The target was Mini-ribonuclease 3: METNLIQLDELFHLENQDLRSYSPLTLAYIGDGIYELIIRTVLVRKGNCPVNQLHKKASSLVKAASQSAIMEVIEEKLTEEEHNIYRRGRNAHSPTMAKHATMADYRRATGFEALMGYLYLKGDYTRMLELVRMGIGEDRL

The starting design was a 67-residue minibinder: SDEEEADAEFRREKSEMLLILAQLEQEIAQLEAAGASPEAIQQARQEYERQYDVYDQLLLRDMARHQ

Folding the sequences together gives this model.
């Protein structure tokens, strides 16, 4: 079912916009929320995590280090378009940020979130979920 | 726990900073498209850089917390 964004546009009177015109930070803002929603949904729906530990497990999966690890698995599997979006998010840092070489996980996490935001706004939910599934692996869920 | 509170606070602050920075990027683009004065554009760019420094410090604090 891929019509949710169409209904949202109609109900909130939104006009189509070229997704490539969005700042990578705007895409990351959206993607941060969407990725967390996906993780929380999977954890709740599997029912194998006690309620008092849901926050801890979800937090572990949404941390920058975990998102960076996802990108290590999926980066070679991206289309050229997807890779461009990821790179824009990864490189969306001020020149002063570049002097901190140990910030690689946070850069890759921002790129991952931009990619998730892009796919979500594009309505390509299947691709978004496939990439998340590939990157996390079944044994972490 | 204290770790859970710190993680939640970091994610909240990160989300807020991403929005602030995205809004400032859009403001700069709008000023450029409107042909605003070079001074107005530079003032908006300076504000973006100040807020990016705040964001950078947030990330450094989160990194230090995990060491």
């Amino acid at each position: 079912m891929e019509t949710n964004l169409i209904q949202l546009d109609e109900l909130f009177h939104l006009e189509n916009q070229d997704l490539r015109s969005y700042s990578p930070l705007t895409l990351a803002y959206i993607g941060d929320g969407i990725y967390e929603l996906i993780i929380r949904t999977v954890l709740v729906r599997k029912g194998n995590c006690p309620v008092n530990q849901l926050h801890k497990k979800a937090s572990s999966l949404v941390k920058a280090a975990s998102q960076s690890a996802i990108m290590e698995v999926i980066e070679e599997k991206l289309t050229e378009e997807e890779h461009n979006i990821y790179r824009r998010g990864r490189n969306a840092h001020s020149p002063t940020m570049a002097k901190h070489a140990t910030m690689a996980d946070y850069r890759r996490a921002t790129g991952f979130e931009a990619l998730m935001g892009y796919l979500y706004l594009k309505g390509d939910y299947t691709r978004m979920l496939e990439l998340v599934r590939m990157g996390i692996g079944e044994d972490r869920l | 726990s204290d770790e859970e509170e710190a993680d939640a606070e970091f994610r909240r602050e990160k989300s807020e900073m991403l929005l602030i920075l995205a809004q400032l990027e859009q403001e700069i683009a709008q000023l450029e498209a409107a042909g605003a004065s070079p001074e107005a554009i530079q003032q908006a760019r300076q504000e973006y850089e100040r807020q990016y420094d705040v964001y950078d410090q947030l990330l450094l604090r989160d990194m230090a917390r995990h060491q």

The binder laid two helices across the site. Helix 1 met the target's acidic D32, E36 and E113 and a largely hydrophobic patch around L25, A28 and Y29. Helix 2 ran from the target's A92–S94 loop to M103 and Y106.

All structures and outcomes here were computed, not measured. Each round made replacements in the template, the best design up to that point.

## Round 1: K14H + D62F

K14, on helix 1, formed salt bridges with target D32 and E113, while D62, on helix 2, hydrogen-bonded to target Y106. Compared with the template, K14H + D62F was predicted to reduce affinity.

No reliable binding pose emerged. Losing either set of polar contacts could have been responsible.

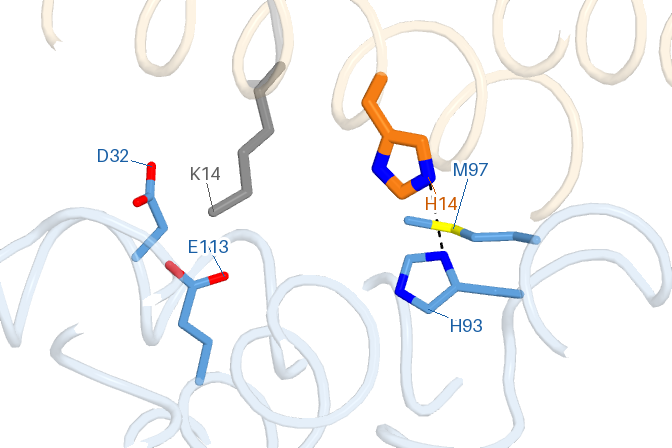
K14H near target D32 and E113, with the old side chain gray, the new one orange and target residues blue. Throughout, dashed lines are the polar contacts of just the one model drawn; the text goes by what most predictions agree on, which may be fewer bonds.

## Round 2: E4Y + E25T + D56N

On helix 1, E4 rested against target H55 and E25 hydrogen-bonded to target S23. On helix 2, D56 touched target M97. The computed outcome was no real change in binding, and the template stayed.

Y4 and N56 kept the same partners, T25 only grazed target S23, and binder D7 picked up target H55 and S59. The E25 hydrogen bond seemed dispensable, or was compensated for.

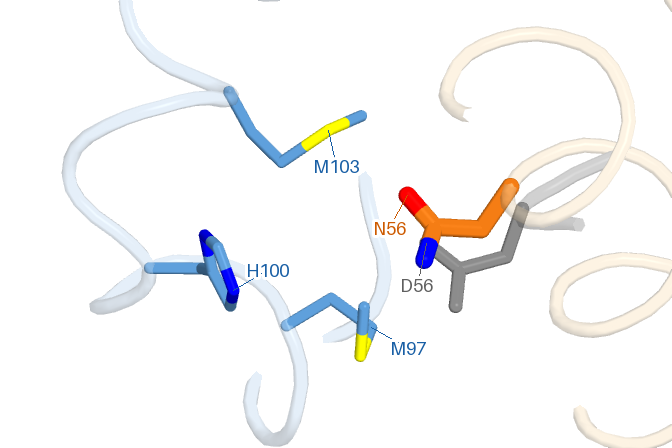
D56N beside target M97, H100 and M103.

## Round 3: K14R + H66Q

K14 paired with target D32 and E113, while H66, near the end of helix 2, had no lasting partner. Predicted binding was greatly improved, and this became the template.

R14 bridged to target E113 and hydrogen-bonded to T110. Q66 hydrogen-bonded to target K63, which also gained a salt bridge from binder D7, although binder L18 and A22 lost some packing. Arginine's broad guanidinium group may suit adjacent acid and hydroxyl partners, but either replacement could have driven the gain.

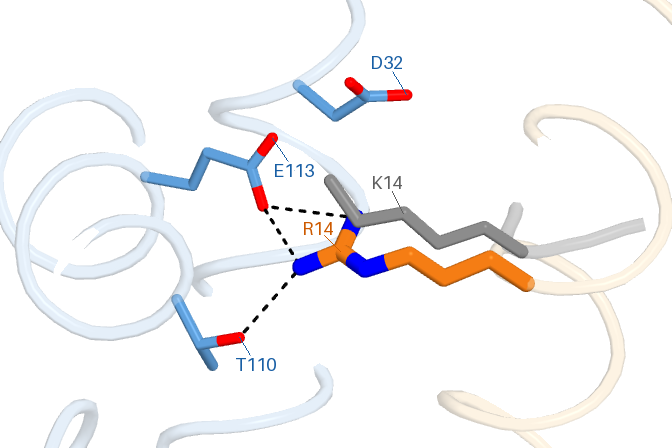
K14R with target D32, T110 and E113.

## Round 4: R11Q

R11, on helix 1, formed salt bridges with target D32 and E36 and lay against target V62. R11Q was predicted to reduce affinity sharply.

Glutamine hardly reached target D32 and V62, and binder Q66 lost target K63. In this template, a shorter, neutral side chain apparently could not make up for the lost charge pairing.

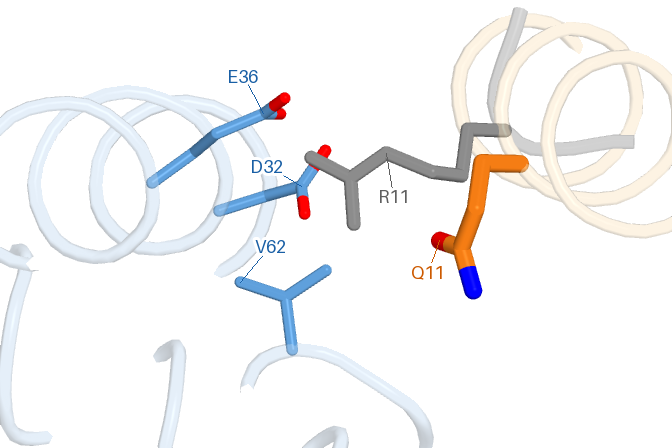
R11Q with target D32, E36 and V62.

## Round 5: D62I

D62 both leaned on target Y106 and hydrogen-bonded to it. The modelled outcome of D62I was a large loss of binding.

The complex had no dependable pose. Isoleucine's side chain cannot accept a hydrogen bond, which suggests that the polar link to the tyrosine mattered.

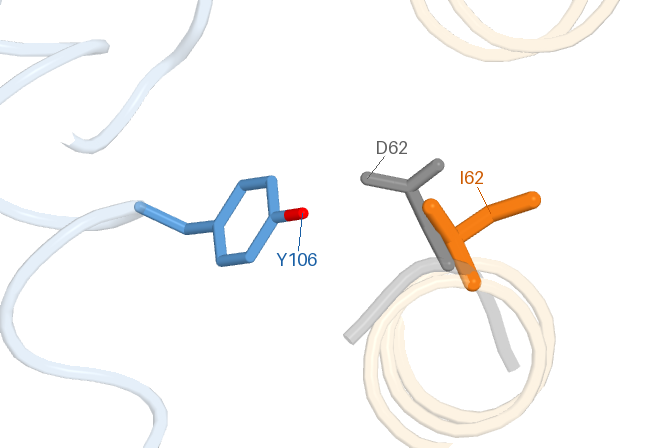
D62I beside target Y106.

## Round 6: E4D + R14K

E4 touched target H55, and R14 engaged target T110 and E113. Predicted binding under E4D + R14K was severely impaired.

D4 only brushed target K56. K14 bridged to target D32 and E113 but lacked the bond to T110. Since Q66 was still present, this hinted that arginine had mattered in round 3, though E4D clouded the comparison.

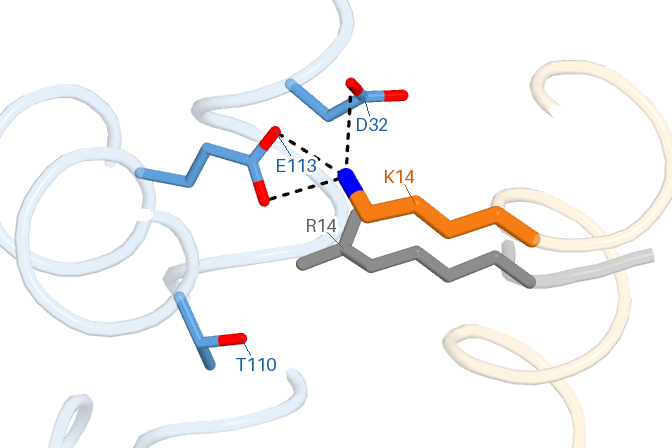
R14K with target D32, T110 and E113.

## Round 7: Y52S + L59M + D62I

Along helix 2, Y52 touched target H93, L59 sat against target M103 and Y106, and D62 bonded to that same tyrosine. Together, the replacements were predicted to reduce affinity greatly.

The binder took a different pose. S52 had no stable contact, M59 met target M97 and M103, and I62 met target M103 and Y106 without a hydrogen bond. D62I, already costly alone, may have been enough to explain the loss.

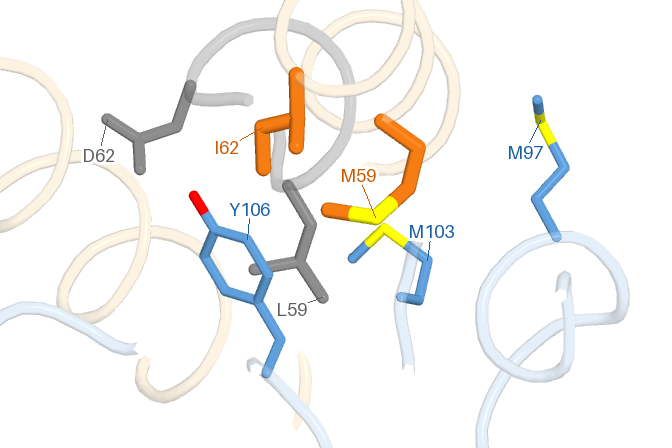
L59M and D62I with target M97, M103 and Y106.

## Round 8: R11Y + D56Q

R11 paired with target D32 and E36, whereas D56 had no regular partner in this template. The computed outcome was a large loss of binding.

Y11 turned to target K63 and the backbone of A64, and binder Q66 lost its hold on target K63. Q56 reached target M97. The new contacts probably did not repay the polar ones given up.

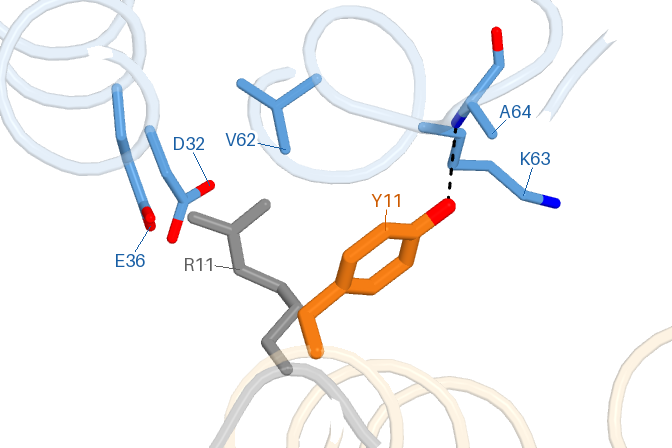
R11Y with target D32, E36, K63 and A64.

## Round 9: D7Y + R11Y + A22W

On helix 1, D7 paired with target K63, R11 paired with target D32 and E36, and A22 skimmed target S23, L25 and T26. Modelled binding was heavily impaired.

No pose was trustworthy enough to explain why. Lost salt bridges and crowding by the aromatic rings were both plausible.

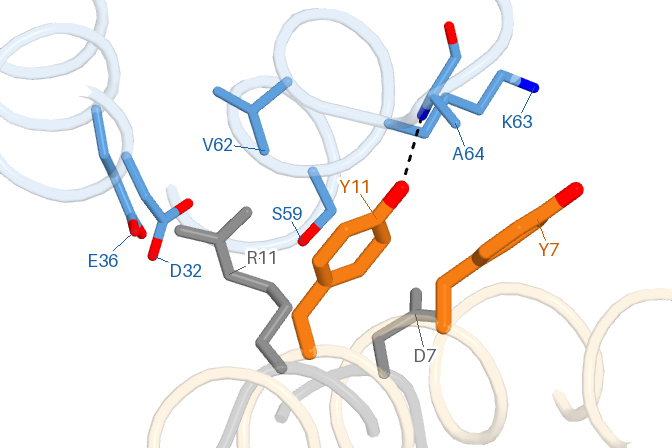
R11Y and D7Y near target D32, E36, S59 and K63.

## Round 10: R11V + E25W + L60V

R11 held target D32 and E36, E25 bonded to target S23, and L60, on helix 2, touched target M103. The combination was predicted to reduce affinity substantially.

W25 spread over target S23, P24 and A92, and V60 kept its partner. V11 fell out of contact, however, and binder D7 lost its salt bridge. Lost charge pairing may have outweighed the added packing.

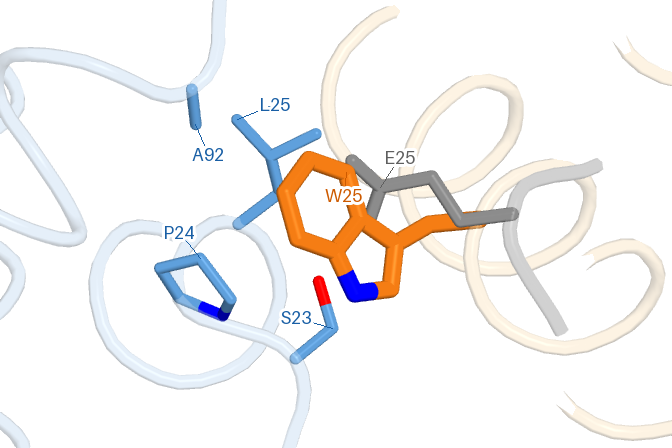
E25W with target S23, P24, L25 and A92.

## Round 11: L59D

L59 nestled against target M103 and Y106. The predicted outcome of L59D was a loss of binding.

D59 kept target Y106 but left M103, and both it and binder D56 formed salt bridges with target R107. Hydrophobic packing seemed worth more here, perhaps because charged groups pay a price for shedding water.

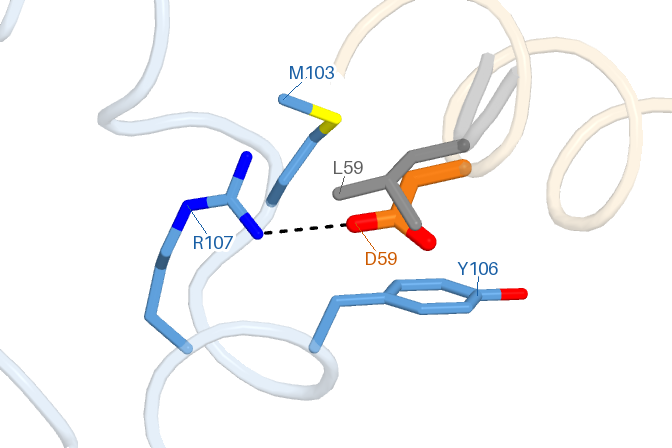
L59D with target M103, Y106 and R107.

## Round 12: Y52W

Y52 lay against H93 in the target's loop. Computed binding under Y52W was greatly improved, and the replacement joined the template.

W52 touched target L25, A92 and H93. Binder D56 gained a hydrogen bond to target H93, while binder L21 lost target L25. The larger indole ring likely helped by spanning the gap between the loop and the hydrophobic patch.

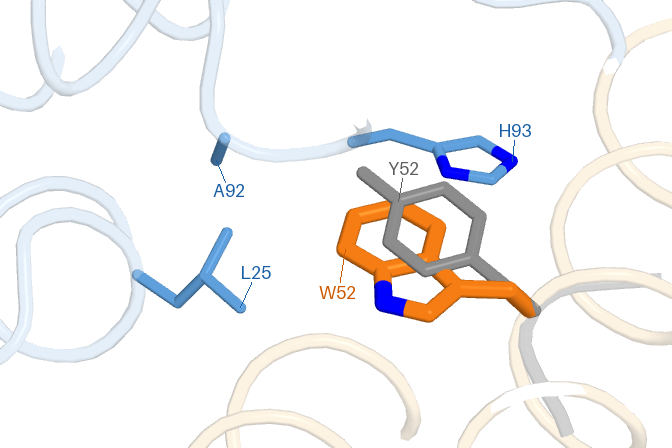
Y52W with target L25, A92 and H93.

## Round 13: A22F + D53N + Q66R

A22 skimmed target S23, L25 and T26, D53 on helix 2 had no settled contact, and Q66 bonded to target K63. Compared with the new template, the set was predicted to reduce affinity sharply.

F22 rested on target T26, N53 grazed target M97, and R66 scarcely reached target K63 and Y106. Binder D7 also lost its salt bridge. Placing arginine near the target's lysine may have been repulsive, though its effect was not isolated.

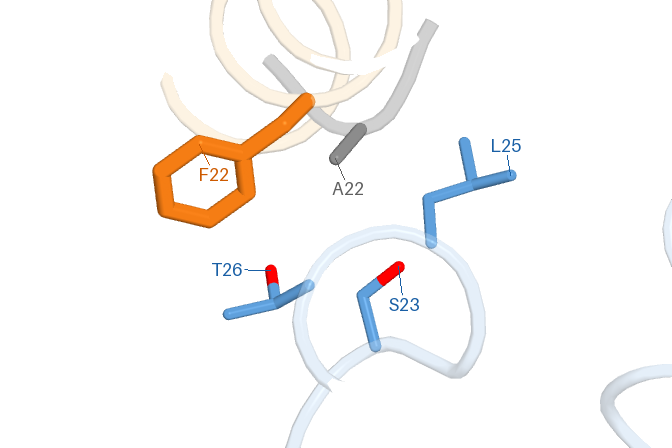
A22F beside target S23, L25 and T26.

## Round 14: A22Y + D53S + D56V

A22 and D53 had little contact with the target, while D56 hydrogen-bonded to target H93. The modelled outcome was a large loss of binding.

Y22 met target T26, S53 bonded to target T96, and V56 traded its hydrogen bond for packing against target T96 and M97. These contacts did not readily explain the loss. As in rounds 9 and 13, bulk at binder position 22 was a suspect.

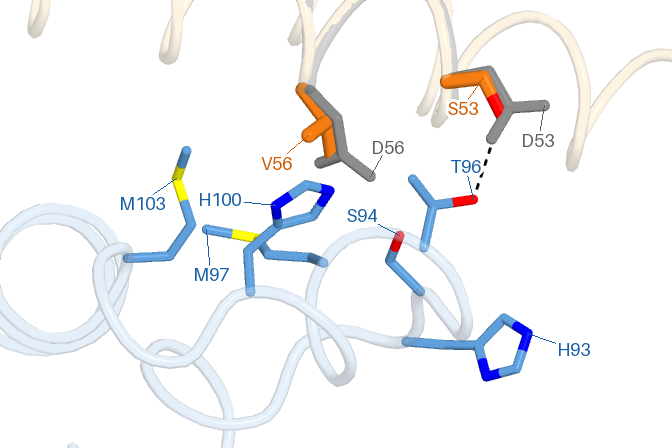
D56V and D53S near target H93, T96 and M97.

## Round 15: E4T + F10Y + R11N

On helix 1, E4 touched target H55 and K56, F10 touched target Y106, and R11 bridged to target D32 and E36. Predicted binding was preserved, and the template was left unchanged.

T4 and Y10 made only glancing contact, and N11 made none that lasted. New packing by binder L18, L21 and Y48 may have compensated. Despite round 4, the R11 salt bridges were evidently not needed in every context.

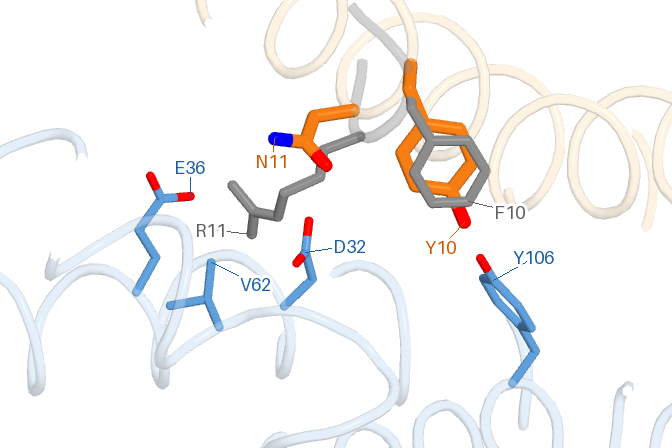
R11N and F10Y with target D32, E36, V62 and Y106.

## Round 16: L19E + M63Y

L19, on helix 1, lay against target Y29. M63, on helix 2, touched target T102 and Y106 and bonded to the latter through its own backbone. The pair was predicted to preserve affinity and was not carried forward.

Both new residues kept those contacts, and Y63 added target M103. The positions appeared tolerant, as might be expected where a hydrogen bond comes from the backbone.

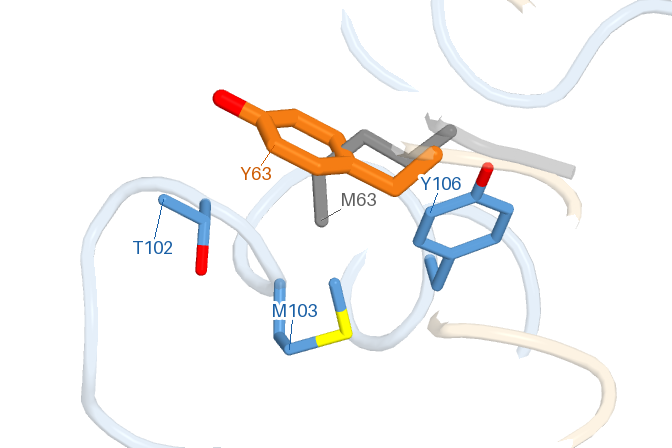
M63Y with target T102, M103 and Y106.

## Round 17: S15M + L18F + M63H

On helix 1, S15 touched target Y29 and L18 touched target A28, while M63 sat against target T102 and Y106. The computed outcome was a gain in binding, and all three replacements entered the template.

M15 covered target Y29 and D32, and F18 reached target L25, A28 and T110. H63 met target T102 and M103 and kept the backbone bond. Fuller packing by the larger helix 1 side chains was a plausible cause, but no replacement was tested alone.

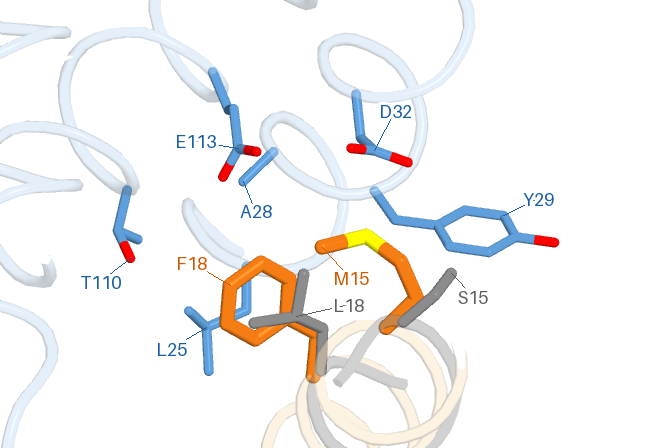
L18F and S15M with target L25, A28, Y29, D32 and T110.

## Round 18: E4D + L19I

E4 touched target H55 and K56 and bonded to the latter's backbone, and L19 rested on target Y29. Modelled binding was preserved, and the template stood.

I19 kept its partner, D4 only brushed target K56, and binder Q66 lost its hydrogen bond. The tolerance of E4D here pointed to R14K as the likelier problem in round 6.

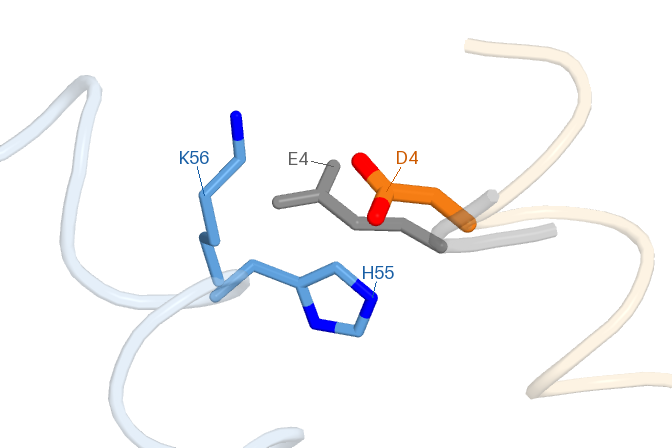
E4D beside target H55 and K56.

## Round 19: L60F

L60 leaned against target M103. L60F was predicted to preserve affinity and was not kept.

F60 touched the same methionine, while binder W52 and D56 lost target S94, and D56 also lost target M97. The bigger ring seemed to offer no net advantage.

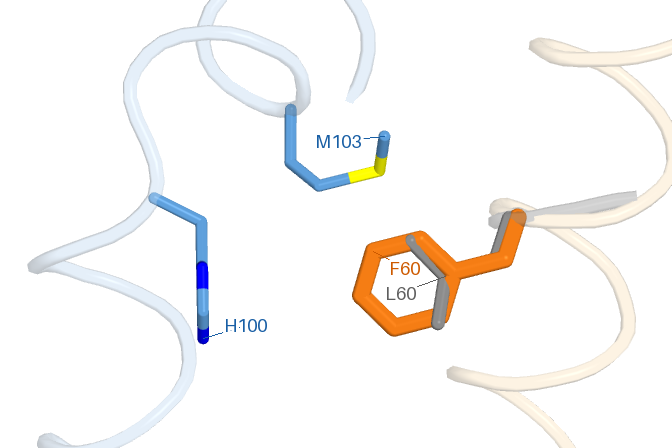
L60F beside target H100 and M103.

## What the target wants

The best design came from round 17 and carried K14R + S15M + L18F + Y52W + M63H + H66Q. It was predicted to bind far better than the start, with a confidently modelled interface.

Its sequence was: SDEEEADAEFRRERMEMFLILAQLEQEIAQLEAAGASPEAIQQARQEYERQWDVYDQLLLRDHARQQ

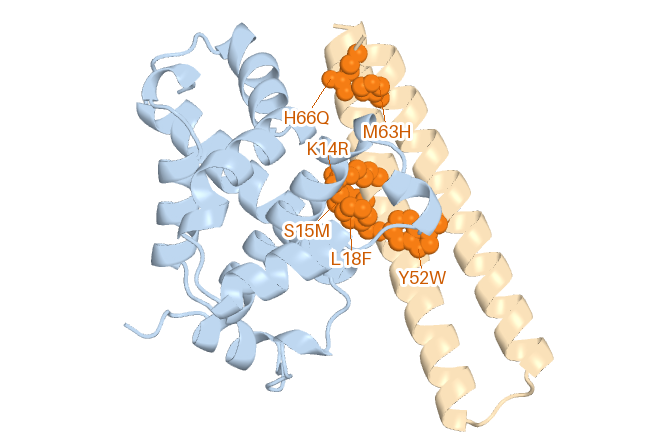
The final complex, with the target pale blue, the binder pale orange and the side chains that differ from the start as orange spheres.

On helix 2, the predictions favored tryptophan at 52 between target L25 and the A92–S94 loop, hydrophobic leucine at 59 against target M103 and Y106, and hydrogen-bonding aspartate at 62 for target Y106. Each preference was backed by a single replacement.

On helix 1, they favored arginine at 14 for target T110 and E113, and larger hydrophobic residues at 15 and 18 over target L25, A28 and Y29. That evidence came from combined replacements, as did the support for binder H63 and for binder D7 and Q66 beside target K63. Arginine at 11, facing the target's acids, was the safer choice, although one combination managed without it.

Binder positions 4, 19 and 60 tolerated some variation. The predictions argued against an acid at 59 or a hydrophobic residue at 62 and, less certainly, against aromatics at 22 or a positive charge at 66.